Engineer: Which two proteins are we discussing?

Analyst: The target is an ACT domain protein from Blastomonas, and the binder is a nanobody. Residues are numbered sequentially along each chain as shown.

Target sequence: MSCENWRFEVEAMIDPQSLLRVLGYFAQRSVVPDALQMRVGDDKMTISLTVSDLARAHALIVAAKLEQIVLVQSVRLDELEQTERERAAA

Starting nanobody: QVQLVETGGGLVQAGGSLRLSCAASGRDFIIPAMAWFRQAPGTEREFVALIKRDGRTNYADSVKGRFVISRDNDKNMAYLQMNSLKSEDTAIYYCGARVIRVGRPSAPPGGLDYWGQGTQVTVSS

Here is the predicted structure of the unmutated complex.
């Protein structure tokens, strides 16, 4: 089963717990995101996480589970290309 | 893309039962929520029931206690068991789904992304 790199884009209610619950889900699965960016907008928080080396079926399950978090409004999942450095090394 | 297909509609006598099925097919997707809506001639489409991937459900007041929604996550199926049917339940029943696909875009929060063509349910007296 091949593994890919993913970006999860999470839209959540502006709430002190929103980021903690999203990160807690990954911690419960012993997954450390490669990168995390959070932005508070007018009506929502956007939490962007990059996760490496995850099978496609698993990434889809993660996205659905994140959307089940009460404070989460929506989740988008994007597949990422390998970095230019990794391609050049090949 | 994702396609939804309803089956199980038909003609039934009042007091009878029917089971509707909704099959989702496609590639590289997952369904956080599935729902049934219905529409009778001359009326607006109305909510019937919704089920989330974790099993939580919601029902319209008009069907509570008579209809049961369920789903099979591995098969991407949703079911609507309709018991104690009344003439007022006569309608076209539509399946809708909230879908997460790789590469996007998702529908706005709370919206359903895909709809089936509908299946006719007719309850005779």
């Amino acid at each position: 089963m091949s593994c890919e790199n993913w970006r999860f884009e999470v839209e959540a209610m502006i709430d002190p717990q929103s980021l903690l619950r999203v990160l807690g889900y990954f911690a419960q699965r012993s997954v450390v995101p490669d990168a995390l960016q959070m932005r508070v907008g007018d009506d929502k928080m956007t939490i962007s996480l990059t996760v490496s080396d995850l099978a496609r079926a698993h990434a889809l399950i993660v996205a659905a589970k994140l959307e089940q978090i009460v404070l989460v409004q929506s989740v988008r999942l994007d597949e990422l290309e390998q970095t230019e450095r990794e391609r050049a090394a090949a | 893309q994702v396609q939804l297909v309803e089956t199980g509609g038909g003609l039934v006598q009042a007091g009878g039962s029917l089971r509707l099925s909704c099959a989702a097919s496609g590639r590289d997707f997952i369904i956080p929520a599935m729902a049934w809506f219905r529409q009778a001639p001359g009326t607006e489409r109305e909510f019937v029931a919704l089920i989330k991937r974790d099993g939580r459900t919601n029902y319209a007041d008009s069907v509570k206690g008579r209809f049961v929604i369920s789903r099979d996550n591995d098969k991407n199926m949703a079911y609507l068991q309709m018991n104690s049917l009344k003439s007022e339940d006569t309608a076209i029943y539509y399946c809708g789904a909230r879908v997460i696909r790789v590469g996007r875009p998702s529908a706005p929060p709370g919206g359903l992304d895909y709809w089936g063509q509908g299946t006719q349910v007719t309850v005779s007296s």

Engineer: Where on the target does the nanobody sit?

Analyst: On a surface built from a helix and neighbouring strands. The helix offers Leu60, Ile61, Ala63 and Ala64, a greasy patch with the charged or polar Arg56, Lys65, Glu67 and Gln68 around it. The strands contribute Trp6 and the stretch from Gln73 to Asp78. Nobody has measured binding here: the structures and the effects of every mutation come from a structure prediction model.

Engineer: Start with CDR1. Could Pro32 to Ala cost the binder some of its grip on the target?

Analyst: Yes, the predicted grip loosens. Position 32 itself hardly changes, since both the proline and the alanine only graze target Glu67. The differences lie elsewhere: binder Asp28 loses its salt bridge with target Arg56, and binder Ile30 no longer touches target Ile61. Perhaps the more flexible alanine lets CDR1 shift. The incumbent stays as it was.

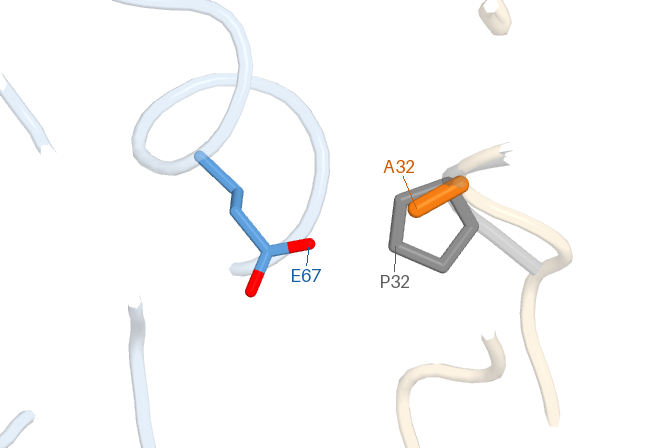
Pro32 to Ala, with the old side chain in gray, the new one in orange and target Glu67 in blue. Dashes in these pictures mark polar contacts in a single prediction; the text goes by what most predictions agree on, which may be fewer bonds.

Engineer: Do Asp54 to His in CDR2 and Arg98 to Met in CDR3, made together, improve complementarity at the interface with the target?

Analyst: No, predicted binding worsens greatly. In the incumbent, binder Asp54 lies against target Gln68, and binder Arg98 forms a salt bridge with target Glu67. The model can't place the double mutant reliably, so its new contacts can't be read. Methionine has no charge to offer Glu67, which may matter, but the pair can't be separated. The incumbent stands.

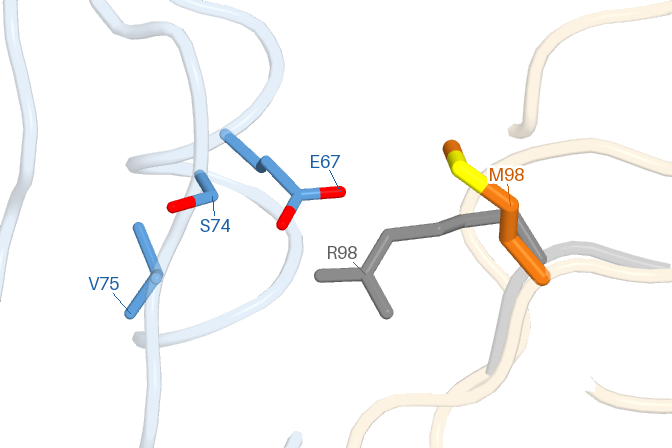
Arg98 to Met, laid onto the earlier design's pose, with target Glu67, Ser74 and Val75.

Engineer: Suppose Pro32 to Tyr and Gly103 to Val were introduced into the binder. What would happen to its binding?

Analyst: It would probably weaken a great deal. Pro32 makes only slight contact with target Glu67, while Gly103, in CDR3, forms a backbone-to-backbone hydrogen bond with target Leu77. Both replacements are bulkier, and either might disturb the fit, but no dependable pose shows which does. Neither is kept.

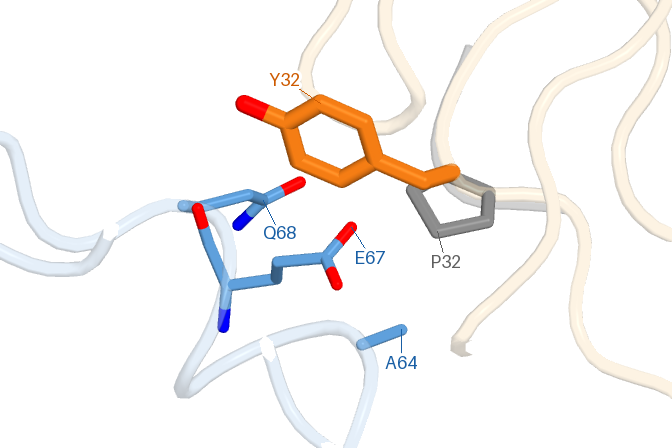
Pro32 to Tyr, laid onto the earlier design's pose, with target Ala64, Glu67 and Gln68.

Engineer: Assume Arg56 to Phe in the binder's CDR2 and Ile100 to Phe in CDR3 were introduced. Is binding to the target predicted to drop?

Analyst: Yes, predicted to drop sharply. Binder Arg56 has only a light touch on target Gln68, whereas binder Ile100 sits against target Ala63 and Glu67. Phenylalanine is larger than isoleucine and may be too big for that spot. Still, the two mutations came together and the predicted pose is unreliable. The incumbent is unchanged.

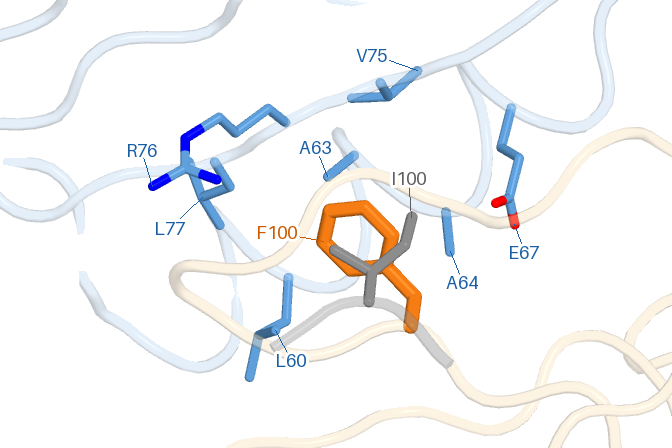
Ile100 to Phe, with target Leu60, Ala63, Ala64, Glu67, Val75, Arg76 and Leu77.

Engineer: If Ile100 to Asp were made alone, would you call the result a stronger or weaker binder?

Analyst: Weaker, by a wide margin in the predictions. The isoleucine's contacts with target Ala63 and Glu67 give way to a pose too uncertain to interpret. Here the mutation stands alone, so the loss belongs to it. A likely reason is charge: aspartate puts a negative group near the negative Glu67. Ile100 stays.

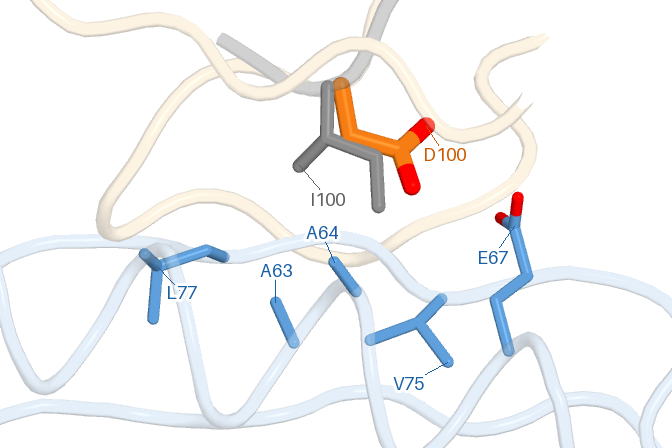
Ile100 to Asp, laid onto the earlier design's pose, with target Ala63, Ala64, Glu67, Val75 and Leu77.

Engineer: Could Ile100 to Phe, this time with Gly103 to His, cost the binder some of its grip?

Analyst: Yes, the grip is predicted to loosen severely. At stake are Ile100's contacts with target Ala63 and Glu67 and Gly103's backbone hydrogen bond with target Leu77. Both new side chains are larger, so crowding is a plausible cause, though the model settles on no trustworthy arrangement and the blame can't be divided. The incumbent remains.

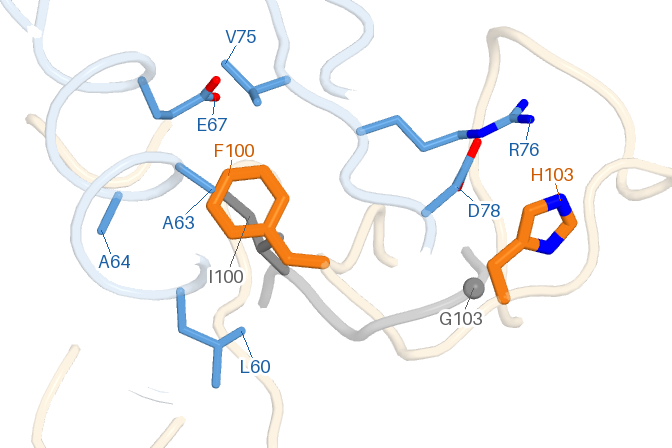
Ile100 to Phe and Gly103 to His, with target Leu60, Ala63, Ala64, Glu67, Val75, Arg76 and Asp78.

Engineer: Does Asp28 to Lys, in CDR1, improve complementarity at the interface?

Analyst: No, binding is predicted to worsen greatly. Asp28 lies against target Arg56 and forms a salt bridge with it. Lysine reverses the charge, so attraction probably becomes repulsion between two positive groups. The mutant's own contacts can't be read with confidence, but this is a single change, and Asp28 is retained.

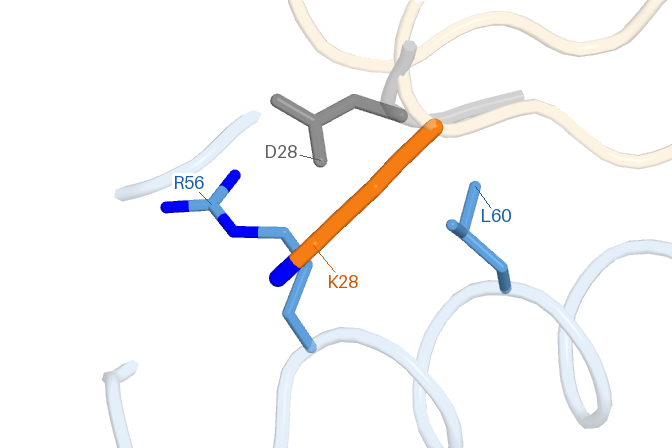
Asp28 to Lys, laid onto the earlier design's pose, with target Arg56 and Leu60.

Engineer: Suppose Phe29 to Arg and Arg98 to Tyr were introduced. What would happen to binding?

Analyst: It would probably weaken by a large amount. Phe29, in CDR1, only brushes target Leu60, while Arg98 holds target Glu67 through a salt bridge. Tyrosine can't supply that positive charge, a likely handicap. The share due to Phe29 is unknown, and the model gives no firm pose. Both original residues stay.

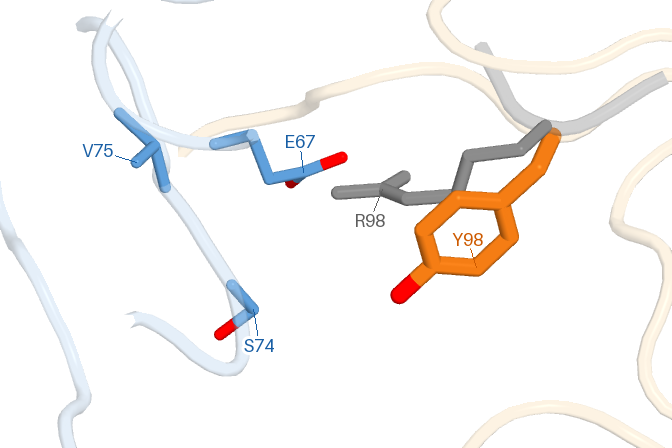
Arg98 to Tyr, laid onto the earlier design's pose, with target Glu67, Ser74 and Val75.

Engineer: Assume Ile100 to Thr were introduced. Is binding predicted to drop?

Analyst: Yes, predicted to drop, though less drastically than with aspartate. Threonine still touches target Ala63, reaches Ala64 and hydrogen-bonds to Glu67. Nearby, the backbone of binder Gly103 gains a hydrogen bond to target Arg76, and binder Ser106 gains contacts with target Glu67 and Val75. Binder Asp54 loses target Gln68. By count this looks like a gain, so the contacts don't explain the result. Perhaps threonine, being smaller and more polar, suits the greasy patch less well. Ile100 stays.

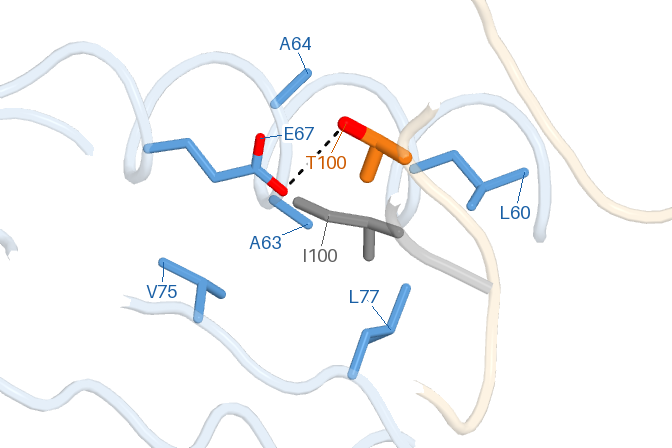
Ile100 to Thr, with target Leu60, Ala63, Ala64, Glu67, Val75 and Leu77.

Engineer: If Arg98 to Glu and Ser106 to Glu were made, would the result be a stronger or weaker binder?

Analyst: Weaker, and by a lot, according to the model. Arg98 pairs with target Glu67, while Ser106, also in CDR3, has marginal contact with target Val75 and Arg76. Glutamate at 98 would set negative against negative, which probably hurts. The contribution of position 106 can't be isolated, and the pose is unresolved. The incumbent holds.

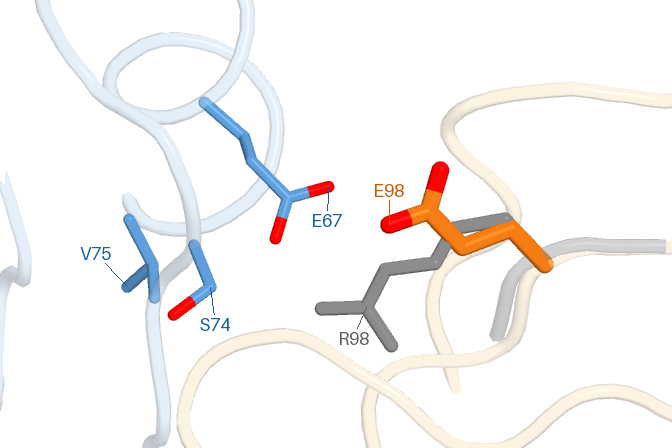
Arg98 to Glu, laid onto the earlier design's pose, with target Glu67, Ser74 and Val75.

Engineer: Could Asp54 to Leu with Pro109 to Tyr cost the binder some of its grip?

Analyst: Yes, the predicted grip loosens, plainly but not drastically. Asp54 rests against target Gln68, and Pro109, in CDR3, against target Gln73. Leucine swaps a polar partner for a greasy one beside a polar glutamine, which may be a poorer match. Neither new contact is predicted firmly, and the effects can't be split. Nothing is carried forward.

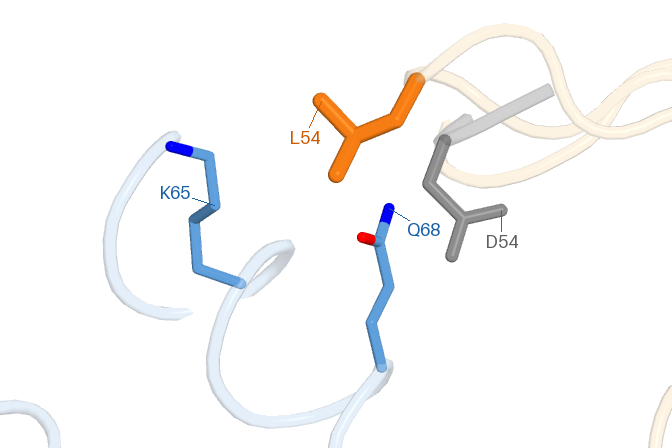
Asp54 to Leu, with target Lys65 and Gln68.

Engineer: Does Val102 to Trp, in CDR3, improve complementarity at the interface?

Analyst: No, predicted binding worsens greatly. Val102 nestles against target Trp6 and Leu60. Tryptophan is greasy too, but far larger, and probably doesn't fit the space available. No reliable pose emerges, and Val102 stays.

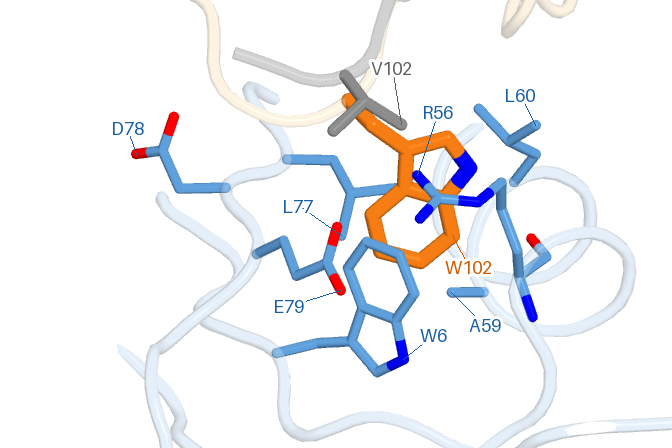
Val102 to Trp, laid onto the earlier design's pose, with target Trp6, Arg56, Ala59, Leu60, Leu77, Asp78 and Glu79.

Engineer: Suppose Val102 to Phe were introduced instead. What would happen to binding?

Analyst: It would probably weaken, again by a large margin. The valine's contacts with target Trp6 and Leu60 are replaced by an arrangement the model is unsure of. Phenylalanine is smaller than tryptophan but still a bulky aromatic, so size remains the likeliest problem. The incumbent keeps Val102.

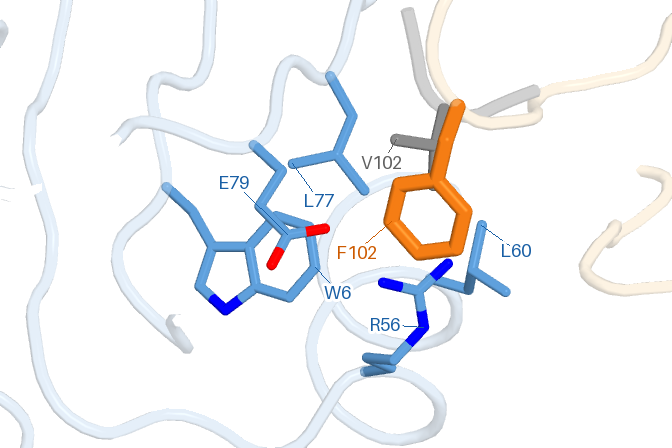
Val102 to Phe, with target Trp6, Arg56, Leu60, Leu77 and Glu79.

Engineer: Assume Val102 to Ile and Ser106 to Gly were introduced. Is binding predicted to drop?

Analyst: No, it's predicted to rise. Ile102 keeps target Trp6 and Leu60 and adds Arg56 and Leu77. Position 106 remains peripheral, with glycine just reaching target Arg76. Isoleucine is slightly larger than valine without being aromatic, which may explain the wider contact, though the round doesn't separate the two mutations. Both are carried forward, so the incumbent now has Ile102 and Gly106.

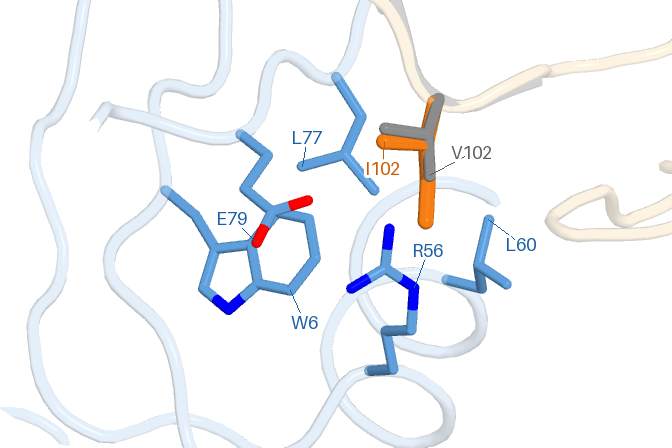
Val102 to Ile, with target Trp6, Arg56, Leu60, Leu77 and Glu79.

Engineer: If Arg53 to Tyr in CDR2 and Ile102 to Pro were made on that incumbent, would the result be a stronger or weaker binder?

Analyst: Stronger, by prediction. Arg53 had only slight contact with target Ala64 and Gln68; Tyr53 settles against Ala64 and Lys65. Pro102 keeps target Trp6 and Leu60 but gives up Arg56 and Leu77. Tyrosine's broad ring may offer the helix more surface, yet the gain belongs to the pair. Both join the incumbent, alongside Gly106.

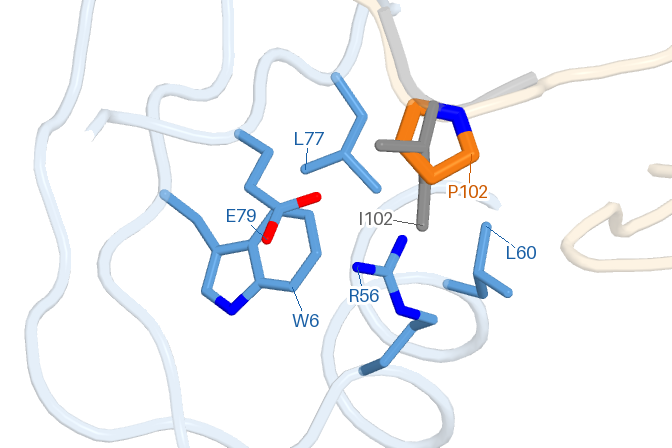
Ile102 to Pro, with target Trp6, Arg56, Leu60, Leu77 and Glu79.

Engineer: Could Gly106 to Ser, which restores the original residue, cost the binder some of its grip?

Analyst: No, the grip is predicted to tighten. Neither residue keeps a steady contact with the target, so the effect must be indirect. Binder Arg98 now lies against target Glu67, giving up a side-chain hydrogen bond to the backbone of Val75, and the backbone of binder Gly103 gains a hydrogen bond to target Arg76. Serine is less flexible than glycine and may steady CDR3. Ser106 is carried forward.

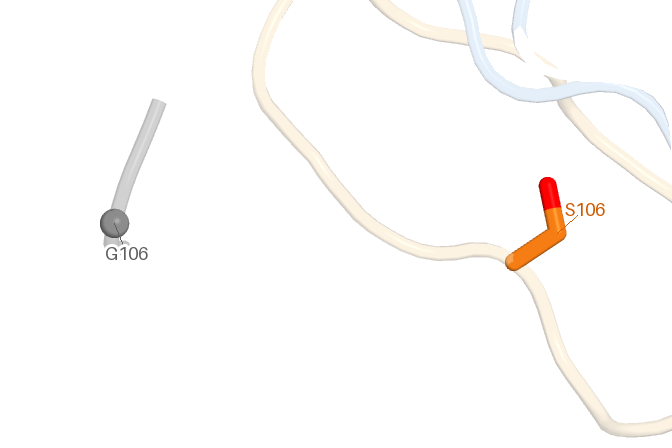
Gly106 to Ser, with the old binder laid onto the new pose and no target residue close enough to be drawn.

Engineer: Which design is best overall, and how does it compare with the start?

Analyst: This last incumbent is. It differs from the start only by Tyr53 and Pro102, and is predicted to bind far better.

Best design: QVQLVETGGGLVQAGGSLRLSCAASGRDFIIPAMAWFRQAPGTEREFVALIKYDGRTNYADSVKGRFVISRDNDKNMAYLQMNSLKSEDTAIYYCGARVIRPGRPSAPPGGLDYWGQGTQVTVSS

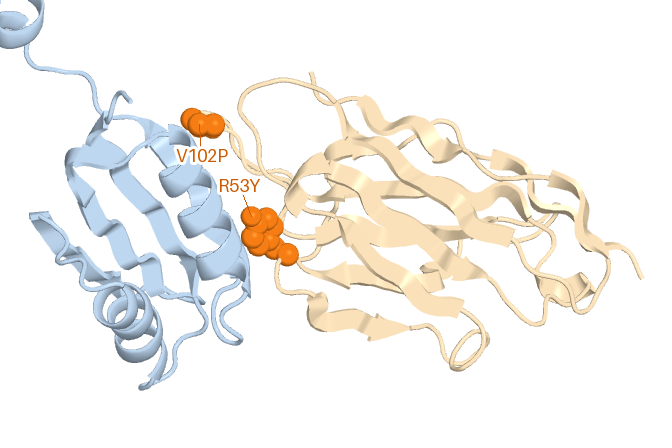
The whole final complex, with the target in pale blue, the binder in pale orange and the side chains that differ from the start as orange spheres.

Engineer: So what does this target want from a binder?

Analyst: The predictions favor matching its charges and filling its greasy patch without crowding it. Position 28 wants a negative side chain for target Arg56; lysine alone is heavily penalized. Position 98 seems to want a positive one for target Glu67, though methionine, tyrosine and glutamate were each tried only alongside another mutation.

Position 100 favors isoleucine near target Ala63. Aspartate and threonine fail alone, and phenylalanine fails only in pairs, so the case against it is weaker. Position 102 wants something compact and nonaromatic against target Trp6 and Leu60: isoleucine and proline each appear in improved pairs, while tryptophan and phenylalanine do badly alone.

Keep Pro32 rather than alanine. Keep Gly103, whose backbone bonds to the target strand, although its replacements were never tested alone. Tyr53 looks useful beside target Ala64 and Lys65, but shares its credit with Pro102. Serine beats glycine at 106 in the latest background. Asp54 and Pro109 are best left in place, on thinner evidence, and Ile30, which touches target Leu60, Ile61 and Ala64, is untested. Whether any of these designs truly binds remains unknown.